Interface edits in an antibody Fv against a Sporomusa mobile element protein

The target, a mobile element protein from Sporomusa or one domain of it, has the sequence: MGRYTKTLYKLTKANQMTALYGEFILKARSSCERDYYFRLQANWLRKAEALEARLRGLSRKGRRRDA

The starting Fv, numbered sequentially along each chain, is: VH: QVQLQQSGAELVKPGASVKLSCKASGYTYPYSFIQWVKQRPGQGLEWIGEIDLRKGYTNYNQKFKGKATLTVDTSSSTAYMQLSSLTSEDSAVYYCANLNSNSAYWGQGTTLTVSS VL: DVVMTQTPLSLPVSLGDQASISCRSSQSLLFSDGNTYLHWYLQKPGQSPKLLIYKVSNRYSGVPDRFSGSGSGTDFTLKISRVEAEDLGVYFCSQGYSNPVTFGGGTKLEIK

Co-folded model of the target and the binder:
């Protein structure tokens, strides 16, 4: 599995986790649960942002190889 | 900076219903819940429930189910609380609030008087 | 529901005194994230409650350092090292651990 494809797989998971914790925030049954799920969501969002930046870099290096 | 502006004082007769409002501004995700709190004179604070300004999810104190109904107008960021079948026990100051784990903002309170 | 018990109900002081208010919860307020969801509010006459201390010991923005909170588990204390006139009013503890949110019965800090 190449670097681009591996990074894309990780980004997809990070986006799925971000969405999942968004649902948990809305359905939380206490302020402490809501606060906790928000922190977990924030961690996954930061991971997604870093992976997006990595993909942009890998895209630039690998483009124009296909013909 | 969260700001909460509540509707004015209400004087109502027993058996009626009343709808109180709370207009919110300055809140940010995920802190979009508005809580409602009852305070009778010389008594403590009772949490009634909360509603999410973005999607309208509600959580109620079981004690207030059937008495209070929370709704929201998402386009104006305005939360509402309807109190039904009013009795003298419902006479109180009602606060709306944005209560988070590291911050809290309170409206100015709305005085409800139920008088026969 | 989590029951919050405050003592004393009334705390008469002279200006400059140290004051101490106790709050106990019917169950631990320690959540699995390592935070303890116990908060303190002050309600001055004719005003809405205002946050003083969140998560046991963290002073909210603008709260003077003469206010301090401590405790763990079910047993919590608010201390005021030198009471000033602006500190008078009713103090409430609250828990954000489990819905419904519940409050202590209040402690009225007043002049002797």
């Amino acid at each position: 599995m190449g670097r681009y494809t591996k990074t894309l797989y990780k980004l997809t998971k990070a986006n799925q986790m971000t969405a999942l914790y968004g649902e948990f925030i809305l359905k939380a049954r206490s302020s402490c649960e809501r606060d906790y799920y928000f922190r977990l969501q924030a961690n996954w969002l930061r991971k997604a942002e870093a992976l997006e930046a990595r993909l942009r870099g890998l895209s630039r290096k690998g483009r124009r190889r296909d013909a | 900076q969260v700001q909460l502006q509540q509707s004015g004082a209400e004087l109502v007769k027993p058996g009626a219903s009343v709808k109180l409002s709370c207009k919110a501004s300055g809140y940010t995700y995920p802190y979009s819940f508005i809580q409602w709190v009852k305070q009778r004179p010389g008594q403590g604070l009772e949490w009634i429930g909360e509603i999410d300004l973005r999607k309208g999810y509600t959580n109620y104190n079981q004690k207030f189910k059937g008495k209070a109904t929370l709704t929201v107008d998402t386009s104006s960021s305005t939360a509402y609380m309807q109190l039904s079948s009013l009795t003298s026990e419902d006479s109180a100051v009602y606060y709306c609030a944005n209560l988070n784990s590291n911050s809290a903002y309170w409206g100015q309170g709305t005085t409800l008087t139920v008088s026969s | 529901d989590v029951v919050m018990t405050q003592t004393p109900l009334s705390l008469p002081v002279s200006l400059g005194d140290q004051a101490s208010i106790s709050c106990r919860s019917s169950q631990s307020l320690l959540f699995s994230d390592g935070n303890t969801y116990l908060h303190w509010y002050l309600q001055k006459p004719g005003q809405s409650p205002k946050l003083l201390i969140y998560k046991v010991s963290n002073r909210y923005s603008g709260v003077p350092d003469r206010f301090s909170g401590s405790g763990s588990g079910t047993d919590f204390t608010l201390k005021i090292s030198r009471v000033e006139a602006e500190d008078l009013g009713v103090y409430f503890c609250s828990q954000g651990y489990s819905n419904p949110v519940t409050f202590g019965g209040g402690t009225k800090l007043e002049i002797k």

The site comprises two helices and their connecting loop. The heavy chain meets target Ile25, Leu26, Arg34, Asp35, Phe38 and Gln41, while the light chain covers the loop, Ser31 to Glu33, Asp35, Tyr36 and Arg39. All structures and effects on binding described here come from computation rather than laboratory testing.

The first mutant combines heavy F33I and light F31Y. Heavy Phe33 lies against target Leu26 and Arg34, and light Phe31 against target Cys32, Glu33 and Tyr36. Owing to these edits, the modelled complex strengthens, and both are carried forward. Ile33 keeps only Arg34 and light Tyr31 only Cys32, but heavy Lys55 and Tyr57 now reach target Glu23, which may explain the gain.

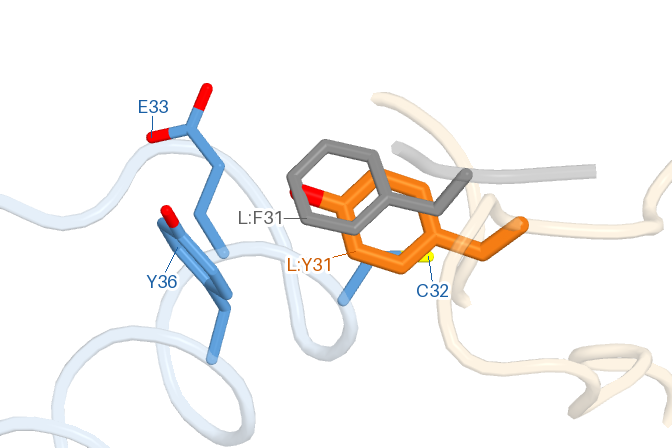
Light F31Y is shown with the old side chain gray, the new one orange, and target Cys32, Glu33 and Tyr36 blue. Each close-up shows one of several predicted models, with close polar atoms joined by dashes; the text goes by what most predictions agree on, which may be fewer bonds.

Heavy P30M and light K55D replace a proline touching target Ile25 and Phe38 and a lysine salt-bridged to target Asp35. Swap these in and the Fv ends up a weaker predicted binder than the running best. Met30 retains only Phe38, Asp55 has no stable partner, and heavy Tyr29 loses target Phe38 and Gln41. Reversing the charge opposite Asp35 plausibly contributes.

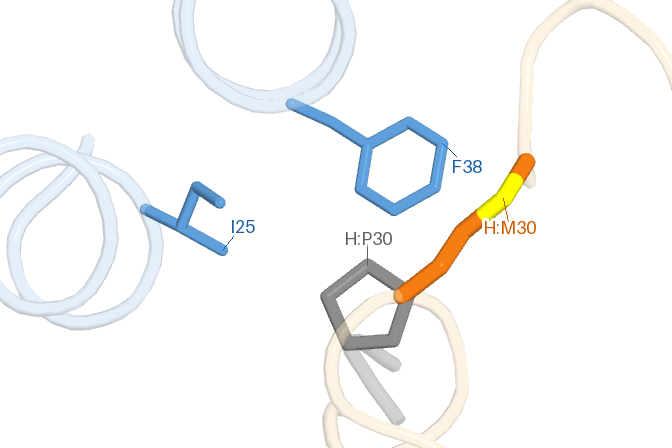
Heavy P30M is shown with target Ile25 and Phe38.

Heavy D52N and light N99R alter an aspartate against target Leu26 and an asparagine hydrogen-bonded to the backbone of target Arg29. This mutant is predicted to bind far less strongly. No reliable pose emerges, so repulsion between the new arginine and Arg29 is only a conjecture.

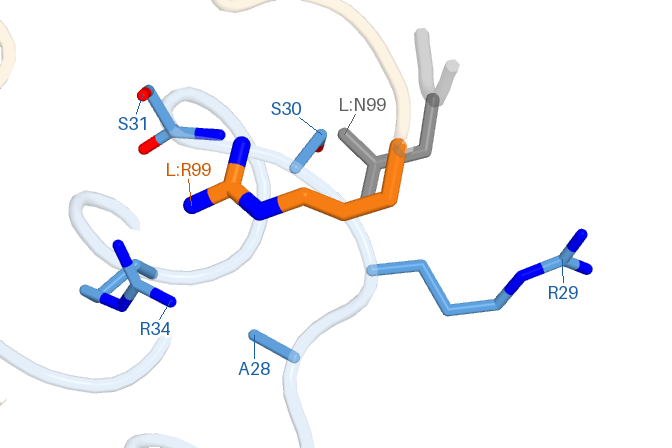
Light N99R is shown with target Ala28, Arg29, Ser30, Ser31 and Arg34.

Heavy P30V, K55A and Y57F change the proline beside target Ile25 and Phe38 and the residues giving target Glu23 a salt bridge and a hydrogen bond. Once they are made, binding is expected to decrease sharply relative to the running best. The pose is uncertain, but alanine and phenylalanine cannot supply those polar bonds, a likely cost.

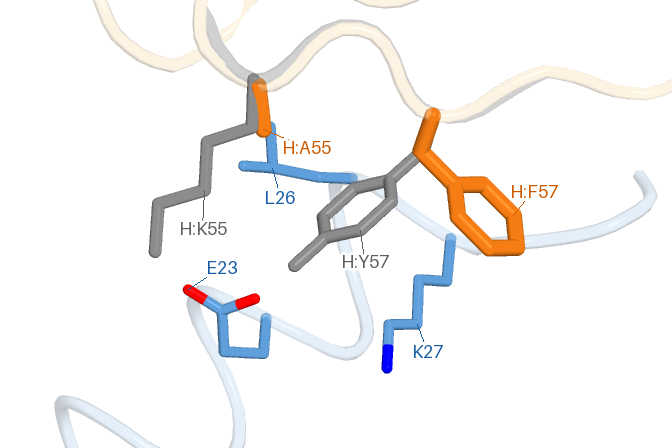
Heavy Y57F and K55A are laid onto the earlier design's pose beside target Glu23, Leu26 and Lys27.

Heavy P30H and Y57S come with light Y97F. Besides that same proline, they replace heavy Tyr57, which contacts target Glu23, Leu26 and Lys27, and light Tyr97, which contacts target Ser30 and Cys32. In this model, the edits appear to leave the Fv worse at binding. Phe97 preserves its contacts, whereas Ser57 merely grazes Leu26, His30 keeps only Phe38, and heavy Tyr29 loses target Phe38 and Gln41. The heavy edits thus seem the likelier cause.

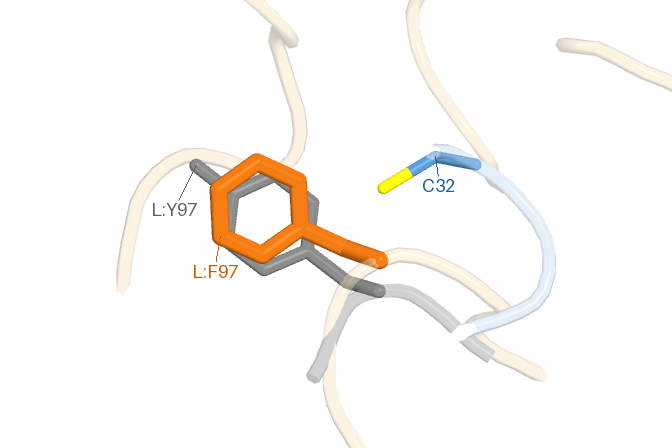
Light Y97F is shown with target Cys32.

Heavy I33V shortens a side chain resting on target Arg34, and light Y97P replaces a residue whose backbone bonds to target Ser30. The computed binding call is a loss. Val33 still meets Arg34, but Pro97 only brushes target Ser30 and Cys32, perhaps because proline constrains the backbone. The heavy chain's bonds to target Glu23 also disappear.

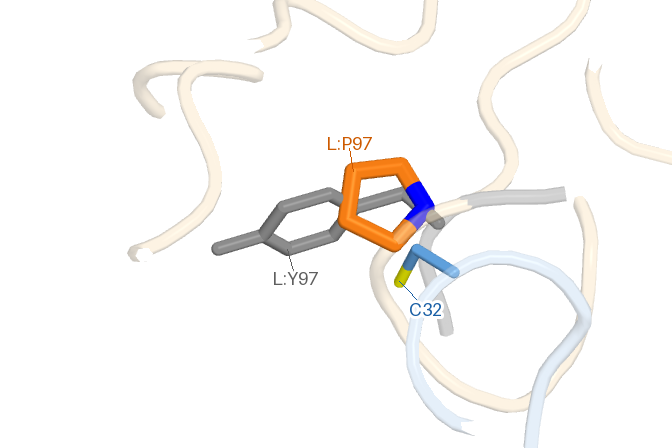
Light Y97P is shown with target Cys32.

Heavy Y31M and D52S accompany light Y37K. Heavy Tyr31 skims target Asp35 and Phe38, Asp52 touches target Leu26, and light Tyr37 lies on target Ser31 and Cys32 while hydrogen-bonding to Asp35. Owing to these edits, the predicted complex weakens greatly. Losing light Tyr37 may matter, but there is no dependable pose to explain the result.

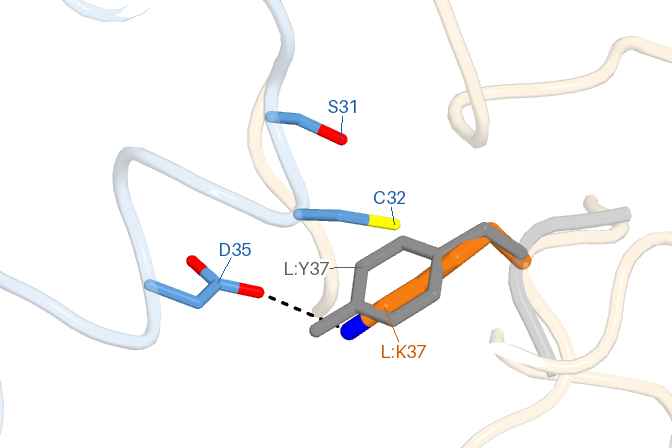
Light Y37K is shown with target Ser31, Cys32 and Asp35.

Heavy S32V and N102S change a serine grazing target Leu26 and an asparagine without lasting target contact. Swap them in and the Fv ends up a stronger predicted binder, becoming the running best. Neither new residue holds the target, so the effect is probably indirect. Heavy Tyr31 settles on target Gly22 and Leu26, and heavy Ile33 reaches Leu26, while heavy Pro30 leaves target Ile25 and Phe38.

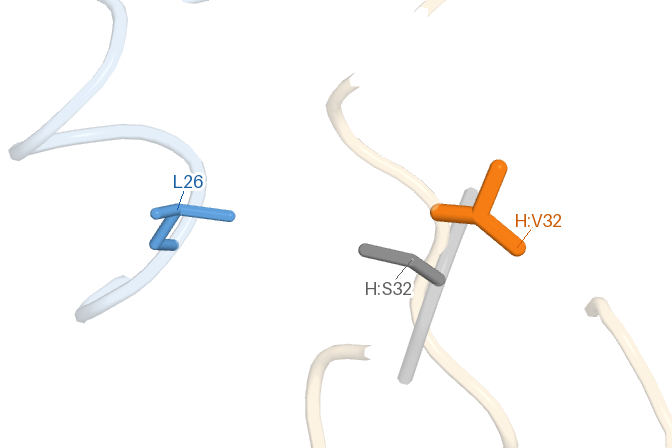
Heavy S32V is shown with target Leu26.

Heavy Y31R and light Y37T replace tyrosines, the first against target Gly22, Ile25 and Leu26, the second against target Cys32 and Asp35. By prediction, this mutant probably binds much less strongly. Both replacements make only glancing contact, and the tyrosine's hydrogen bond to Asp35 is gone. Neither flexible arginine nor short threonine seems to reproduce the packing of a ring.

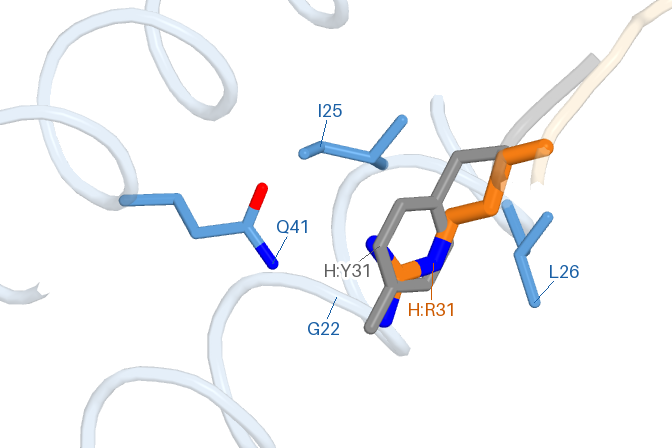
Heavy Y31R is shown with target Gly22, Ile25, Leu26 and Gln41.

Heavy I33Y and light D33I alter an isoleucine against target Leu26 and Arg34 and an aspartate that salt-bridges target Arg39 close to target Asp35. Once this mutant is considered, binding is expected to fall far below the running best. Heavy Tyr33 touches only Arg34, and light Ile33 meets target Tyr36. Losing the salt bridge, along with heavy-chain contacts to Leu26 and Glu23, apparently outweighs any relief of repulsion from Asp35.

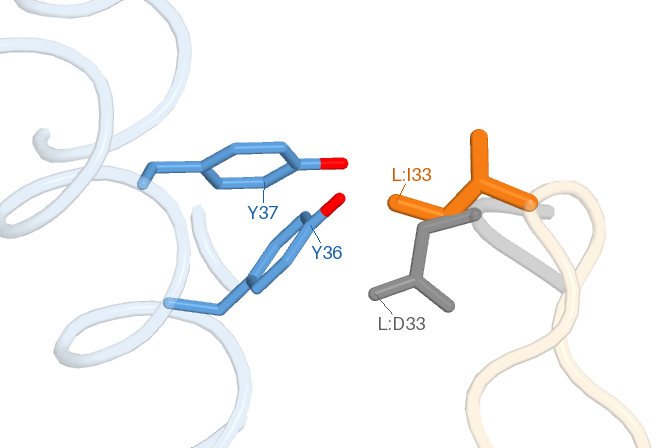
Light D33I is shown with target Tyr36 and Tyr37, the old binder laid onto the new pose.

Heavy I33P and Y57F change that same isoleucine and the tyrosine bonded to target Glu23. In this model, they appear to leave the Fv far worse at binding. Phe57 stays on target Leu26 and Lys27 but lacks the bonding hydroxyl. Pro33 keeps target Arg34, yet it and heavy Tyr31 and Asp52 all lose Leu26, suggesting a distorted binding loop.

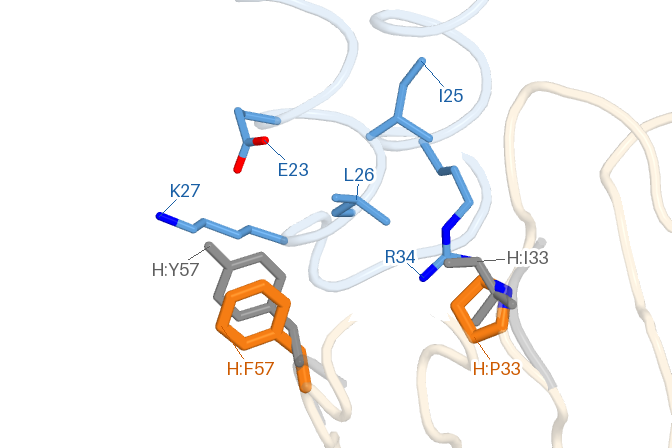
Heavy Y57F and I33P are shown with target Glu23, Ile25, Leu26, Lys27 and Arg34.

Heavy D52N and Y57R, at contacts with target Leu26 and Glu23, join light G96L, where the backbone bonds to target Ser31 and Cys32. The computed binding call is a large loss. Asn52 scarcely reaches Leu26, and Leu96 loses the bonding to Ser31. Arg57 trades Glu23 for the Leu26 backbone and approaches target Arg29, where like charges may repel.

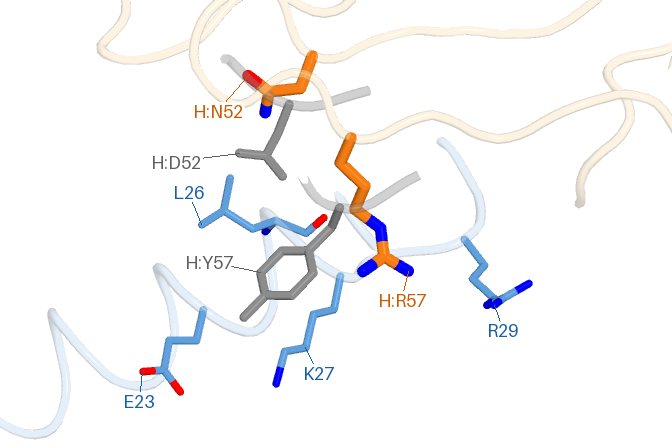
Heavy Y57R and D52N are shown with target Glu23, Leu26, Lys27 and Arg29.

Heavy D52L and S101N come with light Y31M. The old residues respectively touch target Leu26, hydrogen-bond to target Asp35, and cover target Cys32, Glu33 and Tyr36. Owing to these edits, the modelled complex weakens severely. Without a trustworthy pose, the contacts offer no explanation.

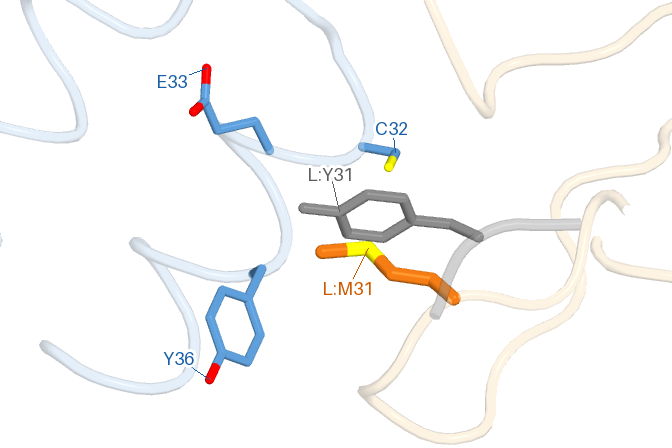
Light Y31M is shown with target Cys32, Glu33 and Tyr36.

Light Y37L and G96R replace the tyrosine bonded to target Asp35 and the glycine bonded to target Ser31 and Cys32. Swap them in and the Fv ends up a much weaker predicted binder. Leu37 retains only Cys32, while Arg96 still bonds to Cys32 but merely rests against Ser31. The missing hydroxyl and added bulk at the glycine may both contribute.

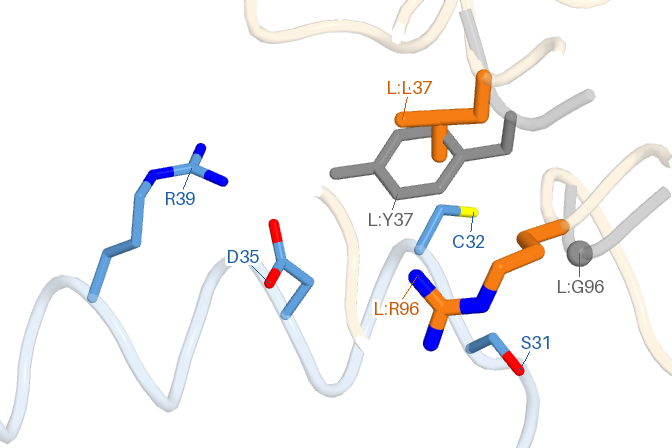
Light G96R and Y37L are shown with target Ser31, Cys32, Asp35 and Arg39.

Heavy D52S, R54K and S101V change an aspartate and an arginine against target Leu26 and a serine hydrogen-bonded to target Asp35. This mutant is predicted to bind more strongly, and its edits are kept. Ser52 and Lys54 remain on Leu26, and Val101 touches Asp35 without the bond. Heavy Tyr29 regains packing against target Gln41, and light Tyr37 adds a hydrogen bond to target Arg39, which may more than compensate.

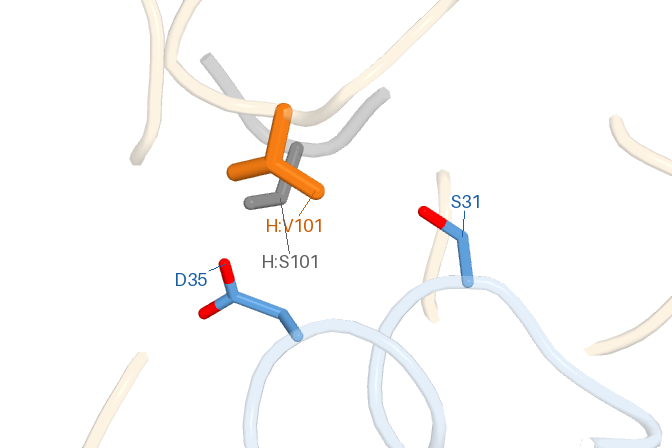
Heavy S101V is shown with target Ser31 and Asp35.

The overall best carries heavy S32V, F33I, D52S, R54K, S101V and N102S with light F31Y. It has a confidently modelled interface and is predicted to bind far better than the start.

Its sequence is: VH: QVQLQQSGAELVKPGASVKLSCKASGYTYPYVIIQWVKQRPGQGLEWIGEISLKKGYTNYNQKFKGKATLTVDTSSSTAYMQLSSLTSEDSAVYYCANLNVSSAYWGQGTTLTVSS VL: DVVMTQTPLSLPVSLGDQASISCRSSQSLLYSDGNTYLHWYLQKPGQSPKLLIYKVSNRYSGVPDRFSGSGSGTDFTLKISRVEAEDLGVYFCSQGYSNPVTFGGGTKLEIK

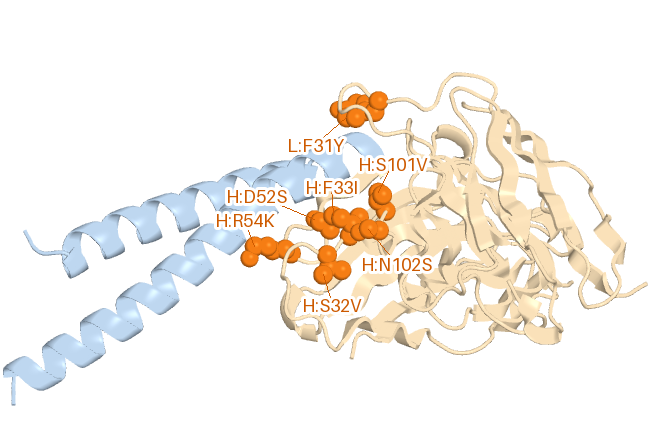
The final complex is shown with the target pale blue, the binder pale orange, and side chains differing from the start as orange spheres.

Because every mutant combines edits, preferences at single positions remain inferences. On the heavy chain, the predictions favor surrounding target Leu26 with aromatic Tyr31 and Tyr57, branched Ile33, small Ser52 and the long side chains of Lys54 and Lys55. They also favor matched polar partners: heavy Lys55 and the Tyr57 hydroxyl for target Glu23, acidic heavy Glu50 for target Arg34, and heavy Tyr29 for target Gln41, although Glu50 and Tyr29 are never varied.

On the light chain, they favor an aromatic residue at 31 over target Cys32, Tyr37 and basic Lys55 for target Asp35, acidic Asp33 for target Arg39, and compact Gly96 and Asn99 along the target's backbone. They disfavor combinations that remove these polar partners, introduce proline at heavy 33 or light 97, enlarge light Gly96, or place arginine near target Arg29.